The target is a UDP-glucose/GDP-mannose dehydrogenase dimerisation domain-containing protein from the Microgenomates group.

Target sequence: MANIGIIGWGVVGRATGEGFKKKHNVFWNSPHKEDSTSIKDVADKCEYIFLCLPTPADFQIYKIDLSIINKVVSNFAPLVKGKNKALIIKSTVVPGTTAKLAKKYPGVKFAMNPEFLTEVNAPWDFLHPDRVVIGAYDEDVGNRIARLHRDILGYKVKIFITDPTTAELVKYMSNTFMATKIIFGNEFAELSEKLGVNYDEVVSMVGADKRILPSFFKKTSFAGFGGKCFPKDTVSILGLAKELGVNLSVLEAAWKKNLKVRKIRDWEEIRGAVKK

Starting minibinder: STPLEREEERLRARMRTVVAMANGVDEWLNTYGEFGSPEDRAMQRLRRALAALYDRLNERLKAVRAAQ

This is the structural model for those sequences.
Amino acid sequence: MANIGIIGWGVVGRATGEGFKKKHNVFWNSPHKEDSTSIKDVADKCEYIFLCLPTPADFQIYKIDLSIINKVVSNFAPLVKGKNKALIIKSTVVPGTTAKLAKKYPGVKFAMNPEFLTEVNAPWDFLHPDRVVIGAYDEDVGNRIARLHRDILGYKVKIFITDPTTAELVKYMSNTFMATKIIFGNEFAELSEKLGVNYDEVVSMVGADKRILPSFFKKTSFAGFGGKCFPKDTVSILGLAKELGVNLSVLEAAWKKNLKVRKIRDWEEIRGAVKK
Amino acid sequence: STPLEREEERLRARMRTVVAMANGVDEWLNTYGEFGSPEDRAMQRLRRALAALYDRLNERLKAVRAAQ
Repeated sequence: MANIGIIGWGVVGRATGEGFKKKHNVFWNSPHKEDSTSIKDVADKCEYIFLCLPTPADFQIYKIDLSIINKVVSNFAPLVKGKNKALIIKSTVVPGTTAKLAKKYPGVKFAMNPEFLTEVNAPWDFLHPDRVVIGAYDEDVGNRIARLHRDILGYKVKIFITDPTTAELVKYMSNTFMATKIIFGNEFAELSEKLGVNYDEVVSMVGADKRILPSFFKKTSFAGFGGKCFPKDTVSILGLAKELGVNLSVLEAAWKKNLKVRKIRDWEEIRGAVKK
Repeated sequence: STPLEREEERLRARMRTVVAMANGVDEWLNTYGEFGSPEDRAMQRLRRALAALYDRLNERLKAVRAAQ
């Protein structure tokens, strides 16, 4: 039985905290809740502290806003430095973010543990993952975080332990590939309409192939993709790729097509998805 | 604010709610939906109804904006 801190009590934070409560003591903090546990008390009581904070994007310059994460880490770092406590990033952050934090705050045990939850069913998804991905620099830290998950999920769960930069990239590739599948599907739905073919039947037959599966090829309510995560993750990784001189031309085409076919740009009004 | 400005704000708030619900249904269908199951068919009907509701609210929003 461990003491687990959750910083940020939104969809992801609640699912994480409620899942770990099955076997562990959970203390959570939210700036919007007076009855939450203070940052100081979380740092004092907890051995594992998960950061479940918003990482919105600036859609004009294609840049993730890390200011919330950076501020919270600056407050926690002095409280946990040199102690056997892990500061675990669960928020979606661009690859290299955890490495930069670890360099800036030596003596703090950082890890990256991305989430793969749906917003519609996050508590259930947390308890029924296809896999858990843990990025850590310290093998003992990675193994301990893996044990926390096995305590509530059992030994059949697939757990990957890797470096934090790999773990960050896994999240982005996963989300942007799902977004790309939606756009690819939209193009074939348009083709199907011109041919007089039922696109949903085509997807069902294509998706029967275990190498493909039908997920994320189905039509969406407003065409393309929207919501909190896919748009911000897409522009954030495109921005990083440009900084690194890498041309993600397939993903860029998907994003441009999305801007053409999406009936509404709902992400522009979602708190936690858009900066400003 | 004017009565038309308040009506616009109310319509936009309702439309945001409908969009959030529609996004959730889309996510469910693409994550859990088995093509052709009774649950999938029910969720597909819900998706279409939410899209139609959005369109009706948007037409009302256009009318309110045009009156300003």

All structures and binding outcomes here come from computation, not from measurement.

## Trial 1: N23H, E27D

Replacements N23H and E27D, in the binder's first helix, are expected to reduce affinity relative to the starting design. His23 keeps the hydrogen bond to target Asp266 but exchanges the one to Arg262 for the Gly227 backbone. Asp27, a methylene shorter than glutamate, loses the bonds to the target backbone at Glu119 and Val120, probably for lack of reach. The starting design remains the current lead.

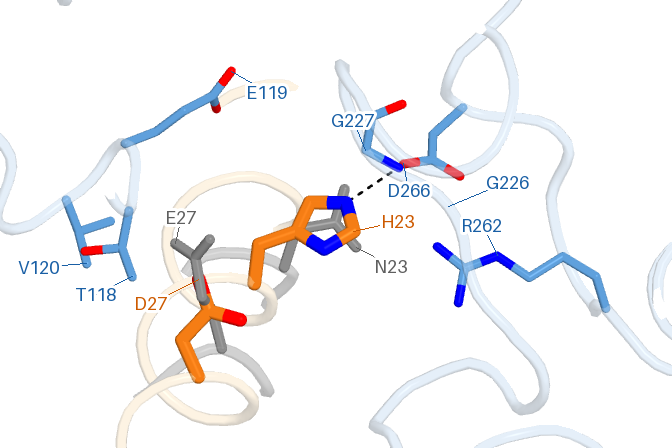
N23H and E27D near target Glu119, Val120, Arg262 and Asp266, with old side chains gray, new ones orange and target residues blue. Here and below, any dashes link polar atoms that lie close in one sampled model; only those that persist from model to model count as bonds in the text.

## Trial 2: N30Q, A51V

With N30Q in the first helix and A51V in the second, predicted binding is stronger. Gln30 preserves the asparagine's hydrogen bonds to the target backbone at Phe216 and Lys218, while Val51 rests against target Ser221, which alanine only grazed. Binder Asp40 loses its salt bridge to target Lys218. The added packing may explain the gain, though neither replacement is tested alone. Both are carried forward in the current lead.

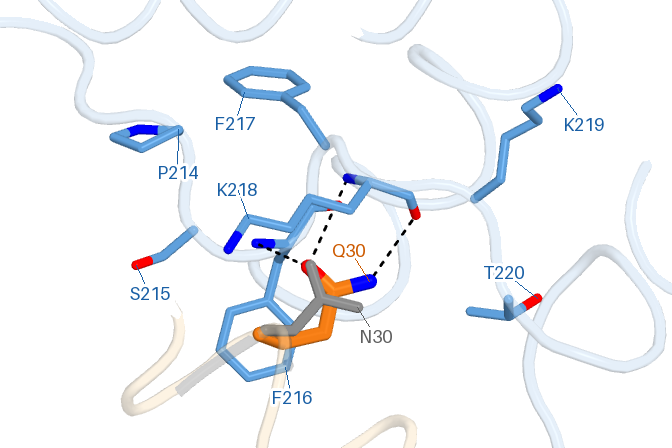
N30Q beside the target loop from Pro214 to Thr220.

## Trial 3: D26S, E27D, Q30F, Y32K

The first-helix set D26S, E27D, Q30F and Y32K scores far below the current lead. Ser26 still bonds to target Ser221, Phe30 reaches target Ile182, and Lys32 pairs with target Asp125. However, the side chains at binder positions 27 and 30 both give up their hydrogen bonds to the target backbone, a loss the new contacts apparently cannot offset.

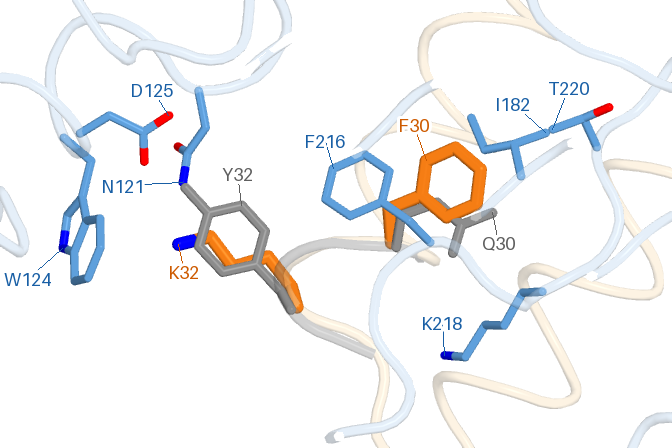
Q30F and Y32K with target Trp124, Asp125, Ile182 and Phe216.

## Trial 4: E27Q, V51Y

The design carrying E27Q and V51Y is inferior by the score. Gln27 keeps the bonds to target Glu119 and Val120, and Tyr51 trades target Ser221 for Phe222 and Lys263. The contacts offer no clear explanation; either the lost charge or the bulky ring could be responsible.

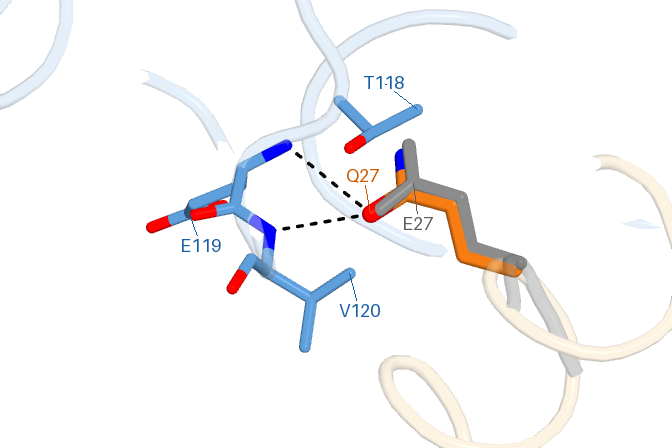
E27Q beside target Thr118, Glu119 and Val120.

## Trial 5: D26Q, Q30V, F35M, Y54N

With D26Q, Q30V, F35M and Y54N, the design is far less likely to bind, by the model. It has no reliable placement on the target, so we can examine only the old contacts. In the current lead, Asp26 and Gln30 hydrogen-bond to the target loop spanning Phe216 to Ser221. Binder Phe35, between the helices, lies against target Asp200 and Ser204, and second-helix Tyr54 covers target Phe222 and Ile264.

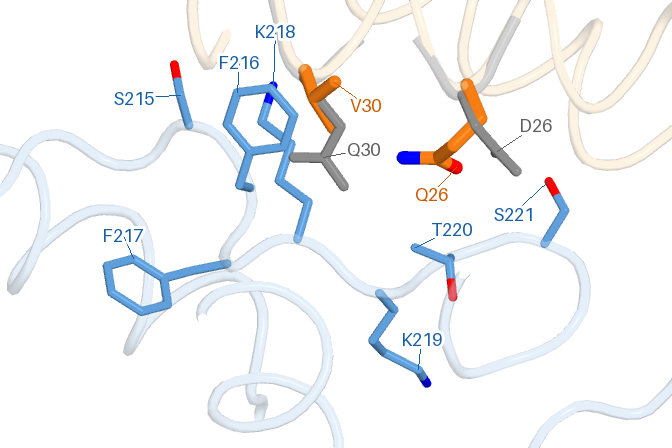
Q30V and D26Q with target residues Ser215 through Ser221.

## Trial 6: R16Y, A22Q, E27K, Q30Y

Predicted binding is much weaker after R16Y, A22Q, E27K and Q30Y, all in the first helix. The modelled complex is again too uncertain to interpret. Tyrosine cannot reproduce the salt bridge from binder Arg16 to target Glu269, and Lys27 reverses the charge of a side chain that bonded to the target backbone. Either could contribute.

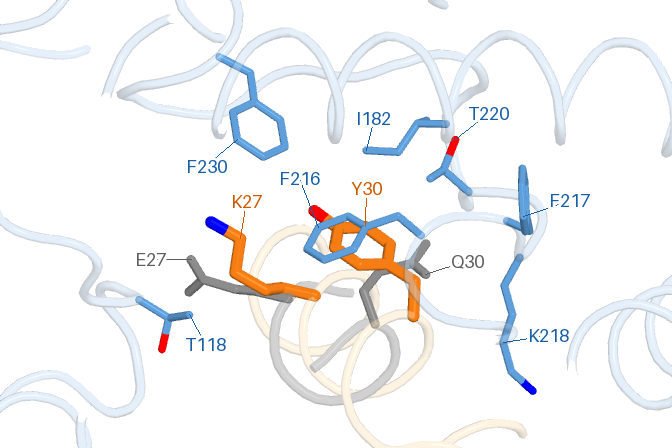
Q30Y and E27K with target Thr118, Ile182, Phe216 and Lys218.

## Trial 7: V19F, A22I, N23I, R47K

Together, V19F, A22I, N23I and R47K are expected to reduce affinity. The first helix now presents Phe19, Ile22 and Ile23 to target Phe222, while second-helix Lys47 stays against target Ser221 and bonds to the Lys219 backbone. Isoleucine cannot make the hydrogen bonds that binder Asn23 made to target Arg262 and Asp266, suggesting that extra hydrophobic bulk is a poor substitute at this polar edge.

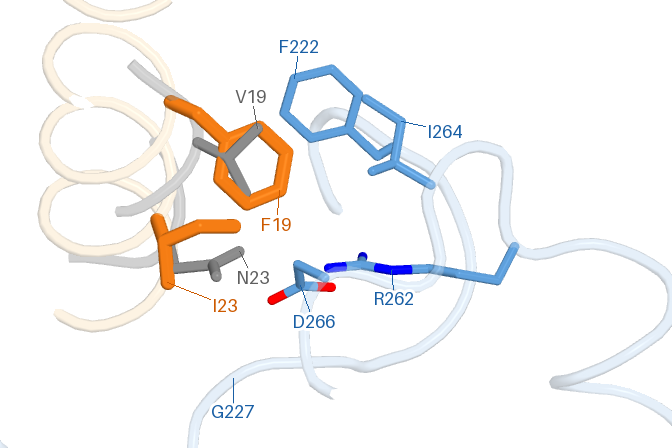
V19F and N23I near target Phe222, Arg262, Ile264 and Asp266.

## Trial 8: E27V, Q30Y

The pair E27V and Q30Y scores below the current lead. Val27 still touches target Thr118, and Tyr30 lies against target Ile182, Phe216 and Thr220, but neither side chain retains its predecessor's hydrogen bonds. The backbone bond from binder Leu29 to target Lys218 also disappears. Packing alone seems insufficient on these loops.

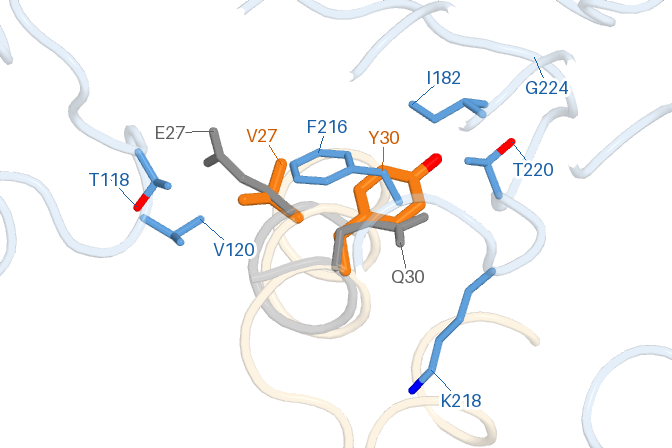
Q30Y and E27V with target Thr118, Ile182, Phe216 and Thr220.

## Trial 9: A22Y, L29I

A22Y and L29I leave predicted binding about the same. Tyr22 keeps alanine's contact with target Phe222 and adds hydrogen bonds to the backbone there and at Ser221. Meanwhile binder Asp26 loses its own bonds to target Ser221, so gain and loss may cancel. Ile29 holds target Lys218 through its main chain, as leucine did. Neither replacement is kept.

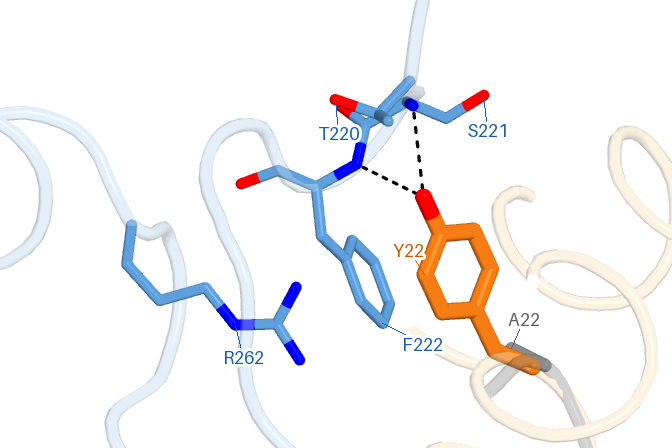
A22Y beside target Thr220, Ser221, Phe222 and Arg262.

## Trial 10: E27A, Q30I

E27A with Q30I makes the design less likely to bind, by the model. Ala27 touches target Val120 and Ile30 touches target Phe216, but these nonpolar side chains cannot hydrogen-bond to the loops. Binder Leu29 and Thr31 also lose their respective contacts with target Lys218 and Thr118. As in trial 8, the target's backbone groups appear to prefer polar partners.

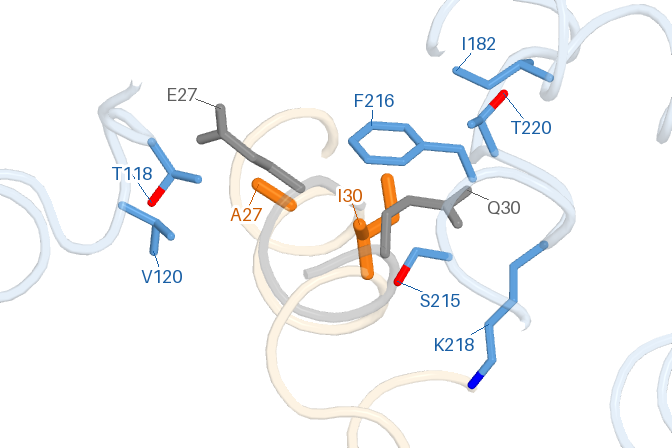
Q30I and E27A with target Thr118, Val120, Phe216 and Lys218.

## Trial 11: A22K, E27L, L29F, Y32K

The combination of A22K, E27L, L29F and Y32K is far inferior by the score. Binder positions 22 and 29 retain their contacts. Leu27 meets target Thr118 and Phe216 without glutamate's hydrogen bonds, and Lys32 merely brushes target Asn121, whereas tyrosine bonded to both Asn121 and Asp125. Losing two polar attachments along one stretch of the target plausibly explains the drop.

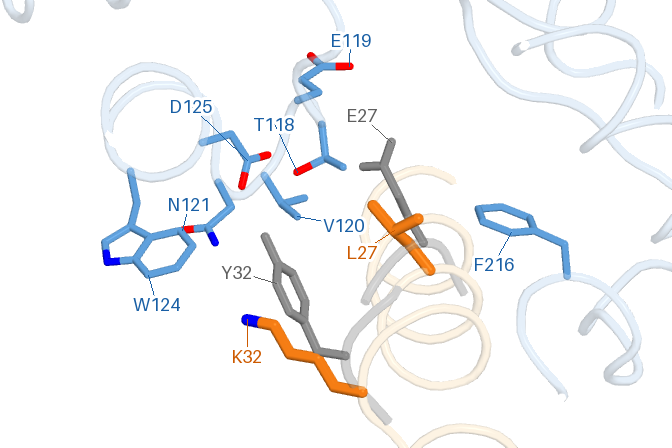
E27L and Y32K near target Thr118, Asn121, Asp125 and Phe216.

## Trial 12: E27N, Q30E, Y32W, Y54D

E27N, Q30E, Y32W and Y54D are expected to reduce affinity sharply. Asn27 and Trp32 touch target Val120 and Asn121, respectively, but the hydrogen bonds to that region are gone. Glu30, lacking glutamine's amide donor, keeps a bond to target Phe216 but loses Lys218. Asp54 places a charge against target Phe222 and no longer reaches Ile264. The cost may be spread across all four.

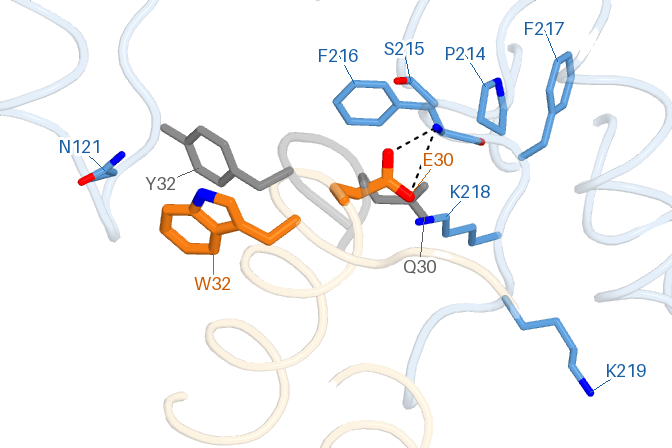
Q30E and Y32W with target Asn121, Ser215, Phe216 and Lys218.

## Trial 13: E9A, F35Y, D40Y, E59A

The design with E9A, F35Y, D40Y and E59A scores above the current lead. In the second helix, Tyr40 settles against target Lys218, which aspartate hardly reached; a ring can suit lysine's long aliphatic stem. Tyr35, in the connecting loop, keeps target Ser204 but leaves Asp200. Binder positions 9 and 59, one on each helix, have no lasting target contact before or after, although replacing them removes negative charge. The contributions cannot be separated, and all four pass into the current lead.

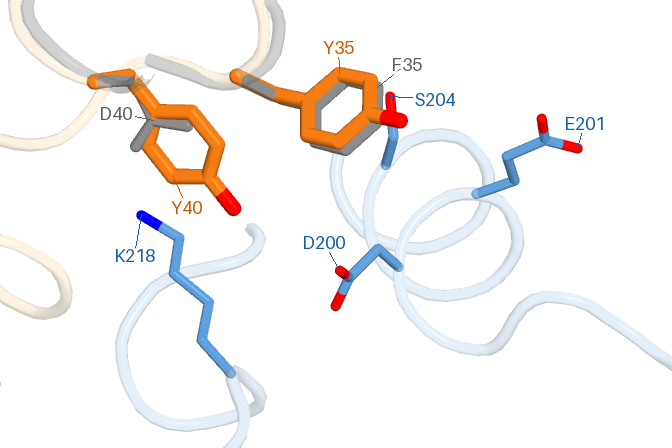
F35Y and D40Y with target Asp200, Glu201, Ser204 and Lys218.

## Trial 14: D26H, R47Y, V51Y, Y54N

After D26H, R47Y, V51Y and Y54N, predicted binding is much weaker. No dependable binding orientation emerges. In the current lead, Asp26, Arg47 and Val51 converge on target Ser221, while binder Tyr54 covers target Phe222 and Ile264. Three rings around one serine might overcrowd it, but that remains conjecture.

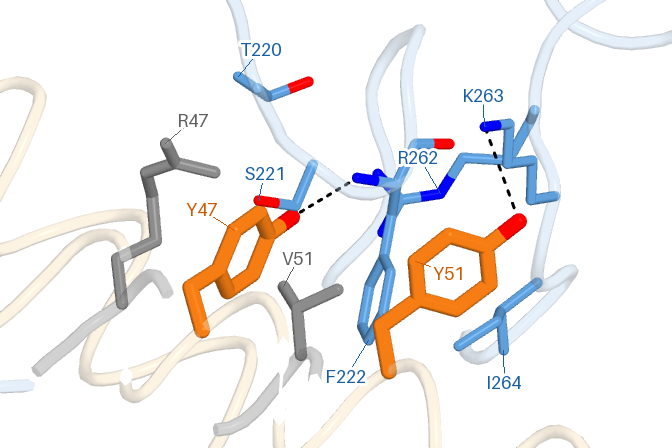
V51Y and R47Y with target Ser221, Phe222, Lys263 and Ile264.

## Trial 15: R16K, D26S, E27F, Y32R

R16K, D26S, E27F and Y32R give a design that is inferior by the score. Lys16 exchanges the salt bridge with target Glu269 for a backbone hydrogen bond, while Ser26 preserves the bonds to target Ser221. Phe27 leans on target Thr118 and Phe216 without hydrogen bonding. Arg32 pairs with target Asp125 but leaves Asn121 and Trp124, and that ion pair seemingly cannot cover the combined losses.

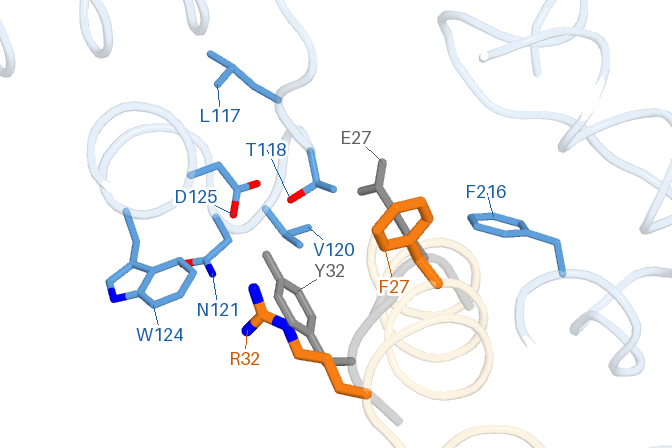
Y32R and E27F near target Thr118, Asn121, Trp124 and Asp125.

## Trial 16: G24Y, D26H, L29D, Y32K

With the first-helix replacements G24Y, D26H, L29D and Y32K, the design scores far below the current lead. Tyr24 gains packing against target Val120, and Asp29 retains the main-chain bond to target Lys218. However, His26 loses the bonds to target Ser221, Lys32 those to target Asn121 and Asp125, and binder Asn23 its bond to target Arg262. These polar losses probably outweigh the new packing.

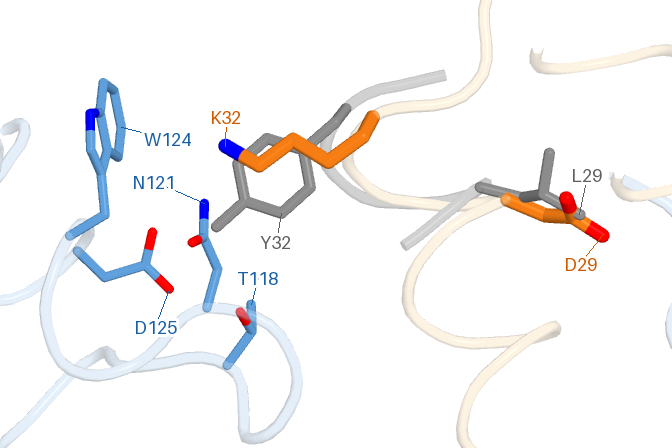
Y32K and L29D with target Thr118, Asn121, Trp124 and Asp125.

## What the target wants from a binder

The best design by prediction comes from trial 13 and carries E9A, N30Q, F35Y, D40Y, A51V and E59A.

Final sequence: STPLEREEARLRARMRTVVAMANGVDEWLQTYGEYGSPEYRAMQRLRRALVALYDRLNARLKAVRAAQ

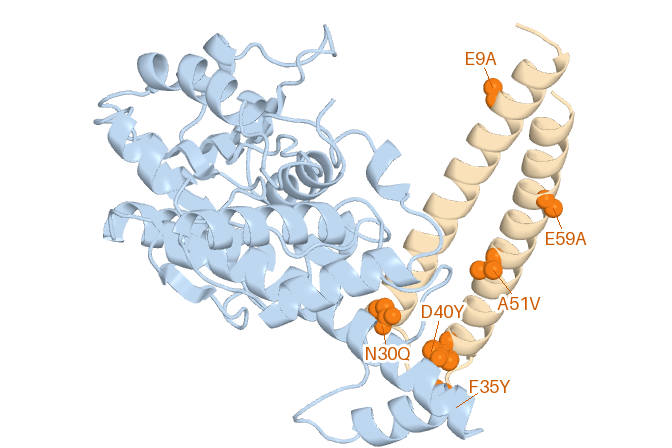
The final complex, with the target pale blue, the binder pale orange and side chains that differ from the start as orange spheres.

The predictions favor a binder whose first helix hydrogen-bonds to the target's loops. That means glutamate at position 27 for the backbone of target Glu119 and Val120, an amide at 30 for the backbone of Phe216 and Lys218, and tyrosine at 32 for Asn121, Trp124 and Asp125. Binder Asn23 serves target Arg262 and Asp266, and binder Arg16 pairs with target Glu269. Binder Asp26 bonds to target Ser221, a role that tyrosine at 22 may be able to take over.

Around this polar core, the favored packing comes from binder Val19, Ala22 and Tyr54 on target Phe222, binder Arg47 and Val51 on target Ser221, and binder Tyr40 on target Lys218.

The predictions disfavor designs with shorter or nonpolar side chains at binder position 27, aromatic, branched or acidic ones at 30, positive charge at 32, or small polar residues at 54. Because every trial combines replacements, these preferences are inferences, but designs that exchange hydrogen bonds for hydrophobic contact repeatedly have weaker predicted binding.